Improving a Minibinder Against a Bacterial EndoU Nuclease Domain

A tryptophan ends the target chain, adding its broad aromatic ring to a site built mostly from strands and loops and dotted with positive charges. The target is an EndoU nuclease domain-containing protein from the bacterium Capnocytophaga, and the binder is a helical minibinder of 78 residues.

Target sequence: MINFYQLWELLPQAGKIEQVLFEITEEITDVNGKTGKLIVKNADKVELLNKKLIQELREKGVKFTEENLEFITKNIDGMIIFLEKGSKTSGLEHIIEGKWNGRIDFQNLFNGKIKEMVDNIYKAIKNEKYIKKTIDSSSRLSYVYKIQTTKGLREFKIAVGSNGYIVTLFPNW

Starting binder sequence: SREERIAQLRAELDDISIDFDMRMEYVDGSERNAIRSAGSEEGKEAARRKAAAERARIRRDYAEDNGEYQRELDRALQ

Here is the predicted structure of the unmutated complex.
């Protein structure tokens, strides 16, 4: 219980408990050899980069760069879905550049807080049922999820490759 | 290797195509919703003009990205 108050003092800019706990643990460990006595939800700390899921993805022969992973999880269908740092054309970099709909929507919806957006996408995919799943005529897979933003819960469309790679994400309104 | 570079460029072009198709689908849905909600023919026409402008922007972005990667692919294939 005492560690909860330490978390509040160390990372006021963090928007999510799970992400805050990660970052605070790192900082607490660095200060004076102080023992990080975080009471972490048993599964939460490892679930962003879950090693069992990473191994499962490798066993399927999926190519990815572990150092570039932002998260890996399973949705309600048991499909592995993962986000990489990406590039101009796909993944996190592409999503945050805000080319979709011609606005700077990440500045408006997440106050420019990339980690908060990433964690909210992760939680939505891991914990919630998608509103809609679509496979188009080209076998392209997409989902609609409700994702928490600074303006409340909003629907987003997420394009996913057949291997689980998030190609792009943008508002569904 | 040259073959790895070519494979990478083809994958990036495919990603660009996926993103374009989904952005166009978004505009189509947004337009339908705006027209359905419009209270006048003038409002419906405004929704159509907004969607047309958005499609033009999406096509311009696509042409720039696709052209860039296509030129790189052409270079790698020489």
């Amino acid at each position: 219980m005492i560690n909860f108050y330490q978390l509040w003092e160390l990372l006021p800019q963090a928007g999510k408990i799970e992400q805050v706990l990660f970052e605070i643990t790192e900082e607490i460990t660095d200060v004076n050899g102080k023992t990080g006595k975080l009471i972490v939800k048993n599964a939460d700390k490892v679930e962003l980069l879950n090693k069992k899921l990473i191994q499962e993805l490798r066993e399927k022969g999926v190519k990815f760069t572990e150092e570039n992973l932002e998260f890996i999880t399973k949705n309600i269908d048991g499909m592995i879905i993962f986000l990489e740092k990406g590039s101009k054309t796909s993944g996190l970099e592409h999503i945050i550049e805000g080319k979709w709909n011609g606005r700077i929507d990440f500045q408006n919806l997440f106050n420019g807080k990339i980690k908060e957006m990433v964690d909210n996408i992760y939680k939505a995919i891991k914990n919630e049922k998608y509103i809609k799943k679509t496979i188009d005529s080209s076998s392209r897979l997409s989902y609609v999820y409700k994702i928490q933003t600074t303006k409340g819960l909003r629907e987003f469309k997420i394009a996913v490759g057949s291997n689980g790679y998030i190609v792009t994400l943008f508002p569904n309104w | 290797s040259r073959e790895e570079r070519i494979a990478q460029l083809r994958a990036e072009l495919d990603d660009i195509s996926i993103d374009f198709d989904m952005r166009m689908e978004y505009v189509d849905g947004s337009e339908r919703n705006a027209i359905r909600s419009a209270g006048s023919e003038e409002g419906k026409e405004a929704a159509r003009r907004k969607a047309a402008a958005e499609r033009a922007r999406i096509r311009r972005d696509y042409a720039e990205d696709n052209g860039e990667y296509q030129r790189e692919l052409d270079r790698a294939l020489q």

All structures and outcomes here are computed predictions, not laboratory measurements. Each step makes one or more swaps in the parent sequence, meaning the best binder so far. Swapped residues always belong to the binder, and the partners they touch belong to the target.

Step 1. Asp19 to Asn alters a first-helix residue that hydrogen bonds to and rests against the target's His94 and Thr168. Of the two sequences, the better predicted binder is the parent, so Asp19 stays. The variant cannot be placed reliably on the target. Since Asn is nearly the same size as Asp, the carboxylate's charge or its ability to accept hydrogen bonds probably matters.

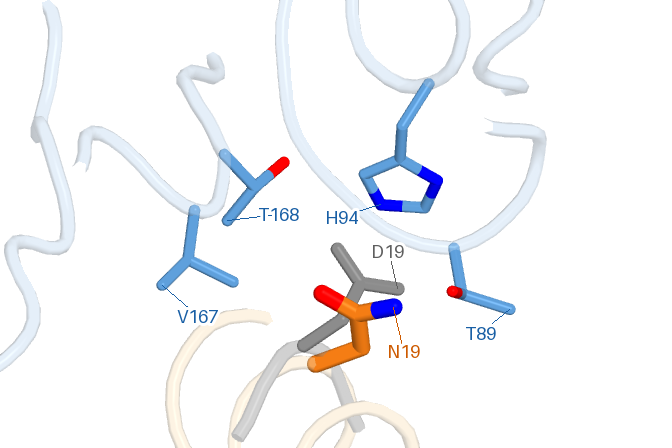
Asp19 to Asn, with the old side chain in gray, the new one in orange, and target residues Thr89, His94, Val167 and Thr168 in blue. In every panel, a dashed line is a polar contact in that particular model; the text counts only contacts that most of the models share.

Step 2. Glu12 to Asp and Glu54 to Asp shorten an acid on each helix; the originals graze the target's Thr89 and Asn101, respectively. In the model the change seems to help, and the variant becomes the parent sequence. Asp12 still grazes Thr89 and Asp54 has no lasting partner, so the contacts do not explain the gain.

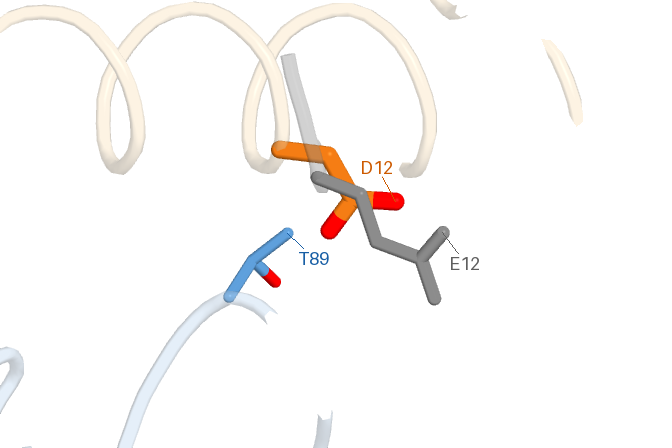
Glu12 to Asp, beside the target's Thr89.

Step 3. Tyr26 to Ala, Ser30 to Phe and Arg75 to Glu come together. Tyr26, on the first helix, lies against the target's Pro171 and Trp173, while the other two make no consistent contact. The new form is predicted to perform better than the parent sequence, and all three swaps are kept. Ala26 meets Phe170, and Phe30 takes over the contact with Trp173. An aromatic ring one helical turn farther along may suit that tryptophan better, though no swap is tested alone.

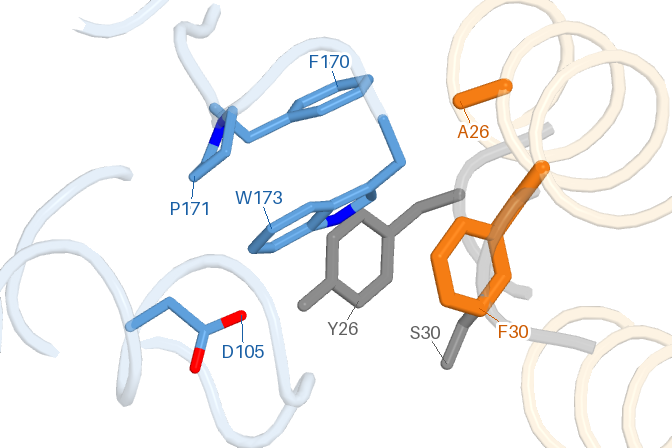
Tyr26 to Ala and Ser30 to Phe, with the target's Phe170, Pro171 and Trp173.

Step 4. Asp15 to His replaces a first-helix residue that sits against the target's Thr89, Ser90, Tyr165 and Val167, hydrogen bonding to Ser90 and Tyr165. The swap increases predicted affinity and is carried forward. His15 keeps the bond to Ser90 and the packing with Ser90, Tyr165 and Val167. A polar ring plausibly fits this partly hydrophobic patch better than a carboxylate, which is costly to strip of water.

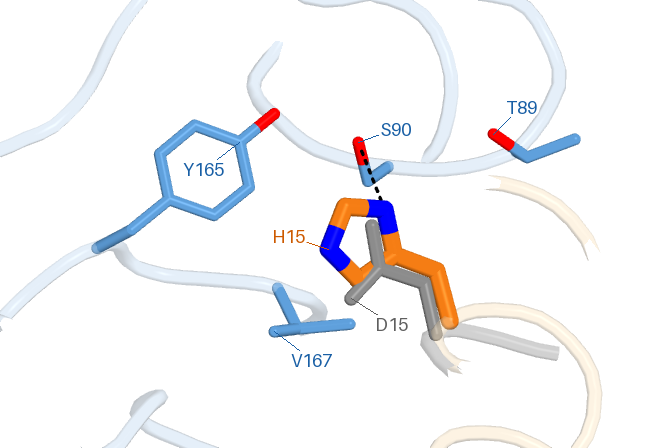
Asp15 to His, among the target's Thr89, Ser90, Tyr165 and Val167.

Step 5. The swaps are Ser37 to Glu, Arg57 to Glu and Ile58 to Ala. Only Arg57, on the second helix, reaches the target, brushing Asn101 and Gly102. The modelled interaction gains strength, making this the new parent sequence. Glu57 lightly touches Lys99 and Asn101. Elsewhere, the binder's Asp19 meets Phe170, Arg23 meets Trp100 and Asn33 bonds to the Trp173 backbone, while Met22 leaves Ile158. Reversing a positive charge near Lys99 may help, but the credit belongs to the set.

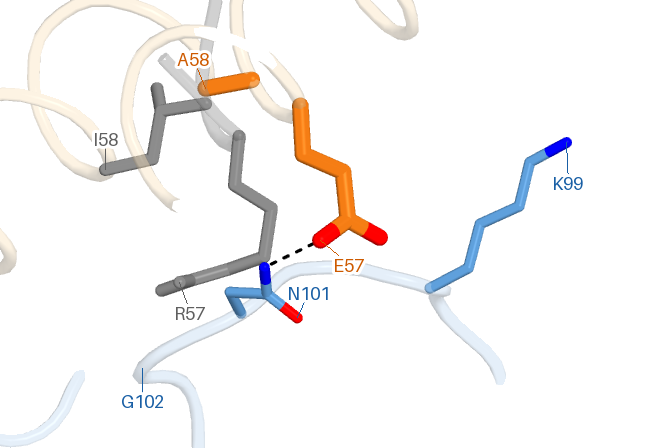
Arg57 to Glu and Ile58 to Ala, with the target's Lys99, Asn101 and Gly102.

Step 6. Asp19 to Met, Glu25 to Gln and Asn33 to Gln all fall on the first helix. Asp19 bonds to the target's His94 and Thr168, Glu25 forms a salt bridge with Lys157, and Asn33 bonds to the Trp173 backbone. Together the swaps give a predicted affinity that is severely compromised, and they are dropped. No dependable binding pose emerges. Losing Asp19 is a likely contributor, given step 1, and the other swaps may add to the damage.

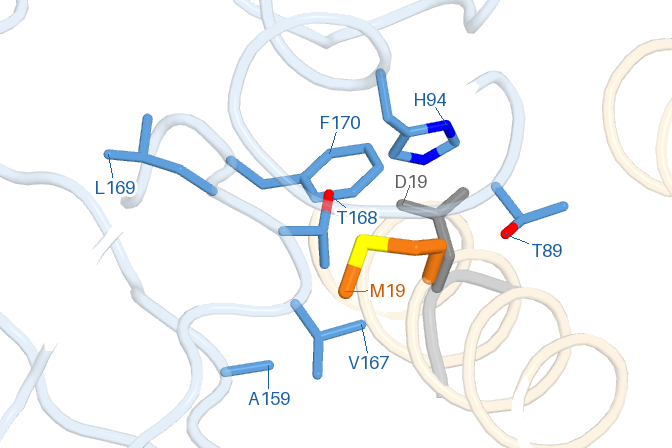
Asp19 to Met, laid onto the earlier design's pose, with the target's His94, Thr168 and Phe170.

Step 7. Ser17 to Trp and Asp61 to Trp put a large ring on each helix. Ser17 hydrogen bonds to the target's Arg140, and Asp61 just reaches Lys99. Between parent and variant, the prediction favors the parent, which stands. Trp61 leans on Lys99, but Trp17 only skims Arg140. The binder's Met22 gains contact with Leu169, Asn33 loses its backbone bond, and Asp21 gives up its salt bridge to Arg140 and lies near the like-charged Asp136. Added bulk may disturb the polar network around Arg140.

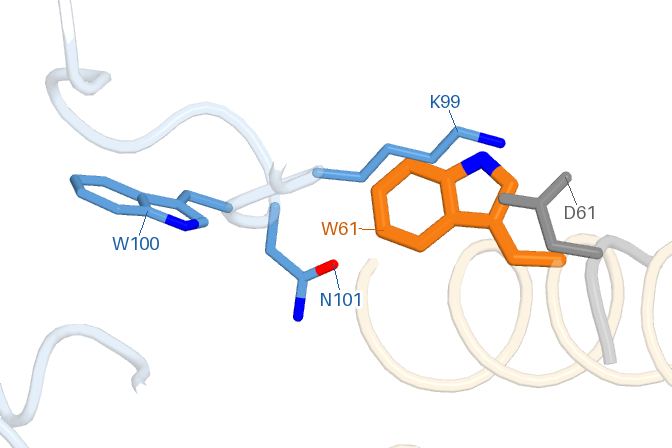
Asp61 to Trp, near the target's Lys99, Trp100 and Asn101.

Step 8. Arg23 to Asn shortens a first-helix side chain lying against the target's Trp100 and Phe170. The change seems to do nothing to predicted binding, so the parent sequence keeps Arg23. Asn23 holds on to Phe170 and hydrogen bonds to Arg103, which the binder's Phe30 now touches too. These gains may offset the loss of Trp100.

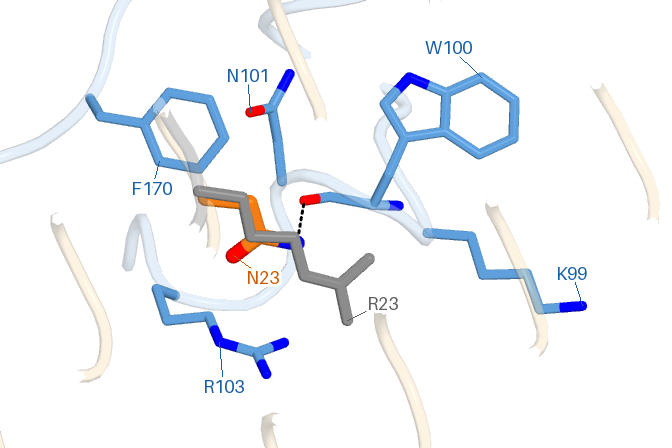
Arg23 to Asn, with the target's Trp100, Arg103 and Phe170.

Step 9. Asp14 to Gln and His15 to Thr alter neighbors on the first helix. Asp14 pairs with the target's Arg140, and His15 covers Ser90, Tyr165 and Val167. This form performs far worse than the parent sequence in the model and is set aside. Gln14 finds no stable partner, Thr15 loses Tyr165 and the Ser90 hydrogen bond, and the binder's Asp12 no longer bonds to Thr89. Both the missing charge and the missing ring could contribute.

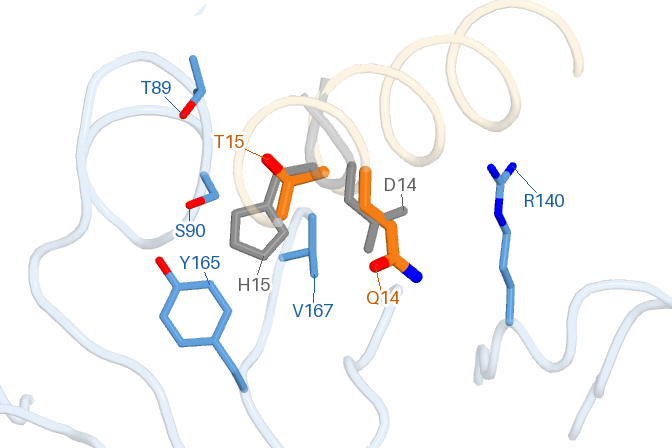
His15 to Thr and Asp14 to Gln, with the target's Ser90, Arg140, Tyr165 and Val167.

Step 10. Ile18 to Pro accompanies Glu64 to Asp. Ile18 rests on the target's Arg140, while Glu64, on the second helix, glances off Lys99. The pair sharply decreases computed affinity and is not kept. The variant's position on the target is uncertain. Proline lacks the backbone NH that a helix needs, so it probably distorts the middle of the main binding helix.

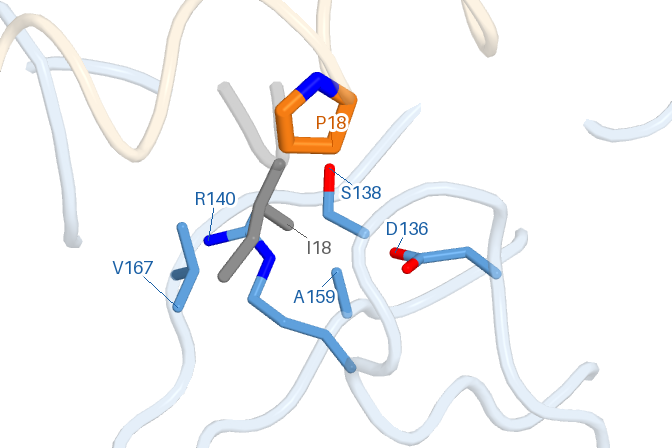
Ile18 to Pro, with the target's Arg140, Ala159 and Val167.

Step 11. Here the swaps are Ser17 to Lys, Met22 to Ala and Asp65 to Glu. Ser17 bonds to the target's Arg140, Met22 stretches from the first helix across Lys157, Ala159, Thr168 and Phe170, and Asp65 pairs with Lys88. The modelled interaction loses much of its strength, leaving the parent sequence in place. Lys17 brings positive charge against Arg140, Ala22 retains only Phe170, and Glu65 merely brushes Lys88 and Thr89. The binder's Asp21 also nears Asp136, and Asp19 leaves Phe170. Repulsion, lost packing and the broken salt bridge are all plausible causes.

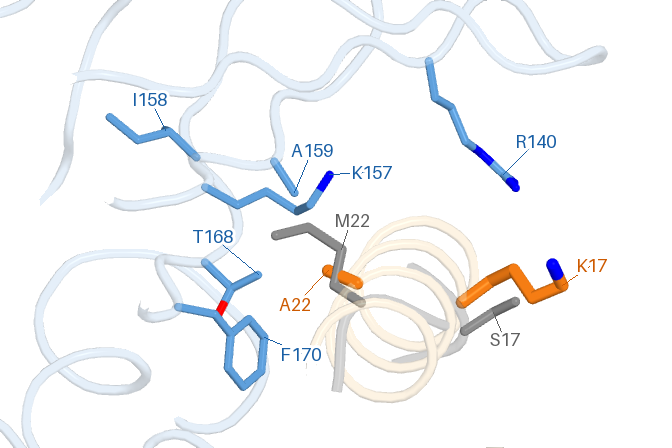
Met22 to Ala and Ser17 to Lys, with the target's Arg140, Lys157, Ala159, Thr168 and Phe170.

Step 12. Lys50 to Gln and Arg60 to Glu replace second-helix residues that have no regular target contact. They give an improved predicted affinity and join the parent sequence. Gln50 settles against the target's Arg103, and the binder's Glu57 and Asp61 form salt bridges with Lys99. Phe30 gains Asn101, while Arg23 loses Trp100. A more negative helix probably complements this basic loop better.

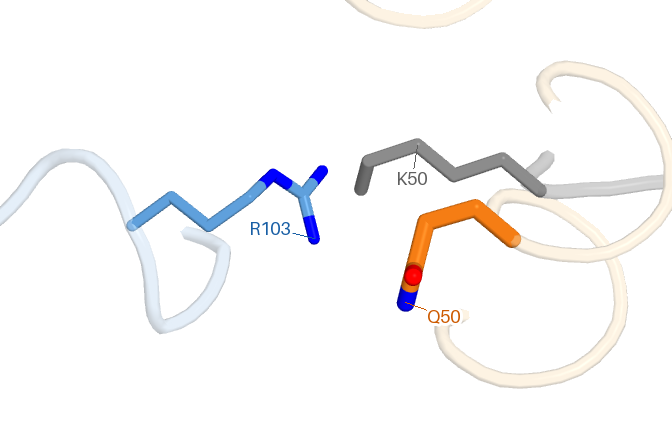
Lys50 to Gln, beside the target's Arg103.

Step 13. Ser17 to Glu, Arg23 to Phe and Glu60 to Arg are combined. Ser17 bonds to the target's Arg140, Arg23 touches Phe170, and Glu60 has no steady partner. Of the two sequences, the parent is by far the better predicted binder and is retained. Glu17 forms a salt bridge with Arg140, Phe23 meets Trp100 and Phe170, and the binder's Asp12 and His15 settle against Thr89. However, its Asp65 and Glu68 both lose Lys88, and Phe30 loses Asn101. Attractive local contacts may be outweighed by losses elsewhere.

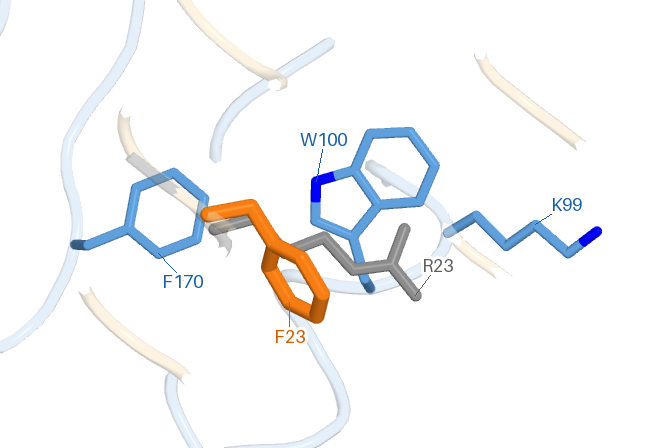
Arg23 to Phe, with the target's Lys99, Trp100 and Phe170.

Step 14. Met22 to Phe is paired with Asp54 to Arg. Met22 covers the target's strand surface around Ala159, and Asp54 by now forms a salt bridge with Arg103. The change seems to hurt predicted binding badly and is discarded. Phe22 picks up Ser142 but loses Thr168, while Arg54 hydrogen bonds to Asn101 in place of the salt bridge. The rigid ring, the reversed charge or both may be responsible.

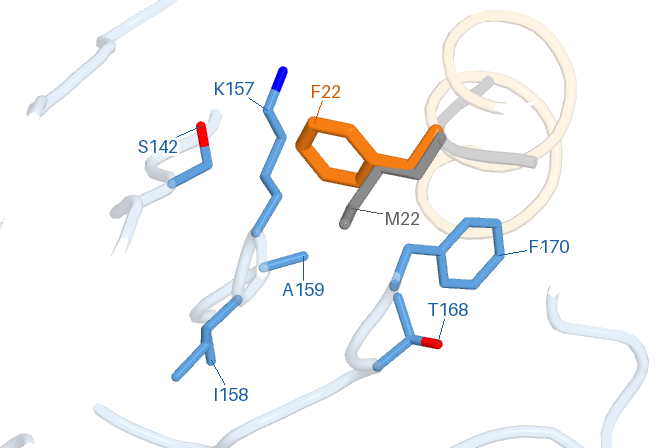
Met22 to Phe, with the target's Ser142, Lys157, Ala159, Thr168 and Phe170.

Step 15. Met22 to Tyr alters the same strand contact, and Gly29 to Glu changes a first-helix residue that only grazes the target's Trp173. This form is expected to perform far worse than the parent sequence, so neither swap stays. Tyr22 also trades Thr168 for Ser142, and Glu29 remains at the fringe of Trp173. The resemblance to step 14 suggests that flexible methionine fits better than a ring, although neither step isolates it.

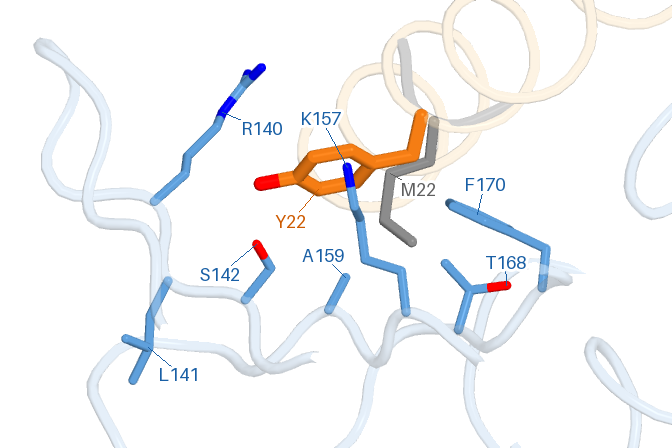
Met22 to Tyr, with the target's Ser142, Lys157, Ala159, Thr168 and Phe170.

Step 16. His15 to Asn, Arg23 to Ala and Asn66 to Arg are made together. His15 engages the target's Ser90, Tyr165 and Val167, Arg23 touches Phe170, and Asn66 has no lasting contact. The swaps greatly decrease predicted affinity and are rejected. Asn15 touches Thr89 but, like Thr15 before it, loses Tyr165 and the Ser90 bond. Ala23 meets Trp100 and Phe170, and Arg66 finds no partner. The binder's Phe30 also loses Asn101 and Pro171, and Glu68 loses Lys88. Removing the histidine probably explains part of the drop.

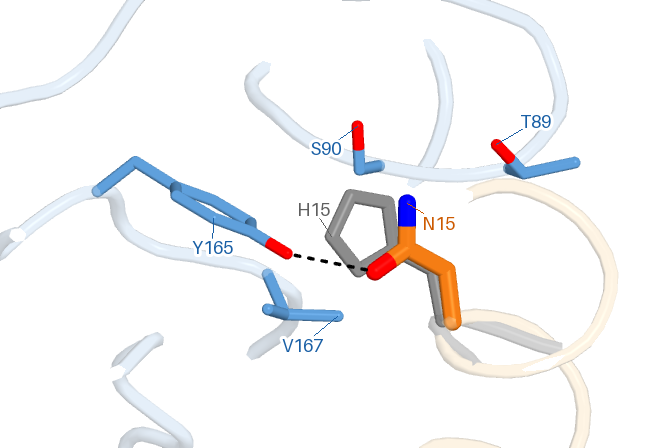
His15 to Asn, among the target's Thr89, Ser90, Tyr165 and Val167.

The best design is the one from step 12, which also carries the swaps of steps 2 through 5. Its interface is modelled with confidence, and it is predicted to bind far better than the starting design.

Final binder sequence: SREERIAQLRADLDHISIDFDMRMEAVDGFERNAIREAGSEEGKEAARRQAAADRAEAREDYAEDNGEYQRELDEALQ

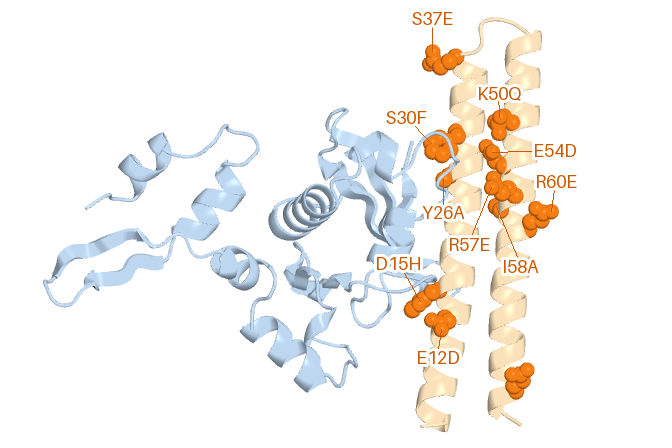
The whole final complex, with the target in pale blue, the binder in pale orange, and side chains that differ from the start as orange spheres.

Against this target, the predictions favor a first helix that carries the core of the interface. Single swaps give the clearest evidence, supporting Asp19 against the target's His94 and Thr168, and His15 against Ser90, Tyr165 and Val167. Combined swaps suggest a flexible hydrophobic Met22 over the strands, and a small Ala26 with an aromatic Phe30 near Phe170 and Trp173. The target's Arg140 appears well served by the binder's acidic Asp14 and Asp21, small polar Ser17 and nonpolar Ile18.

On the second helix, the predictions favor acids at positions 54, 57, 61, 65 and 68, facing the target's Arg103, Lys99 and Lys88. They argue against replacing Asp19 or His15 and, on the less direct evidence of combined swaps, against proline in the first helix, large residues at 17, alanine or rings at 22, and added positive charge near the target's basic side chains.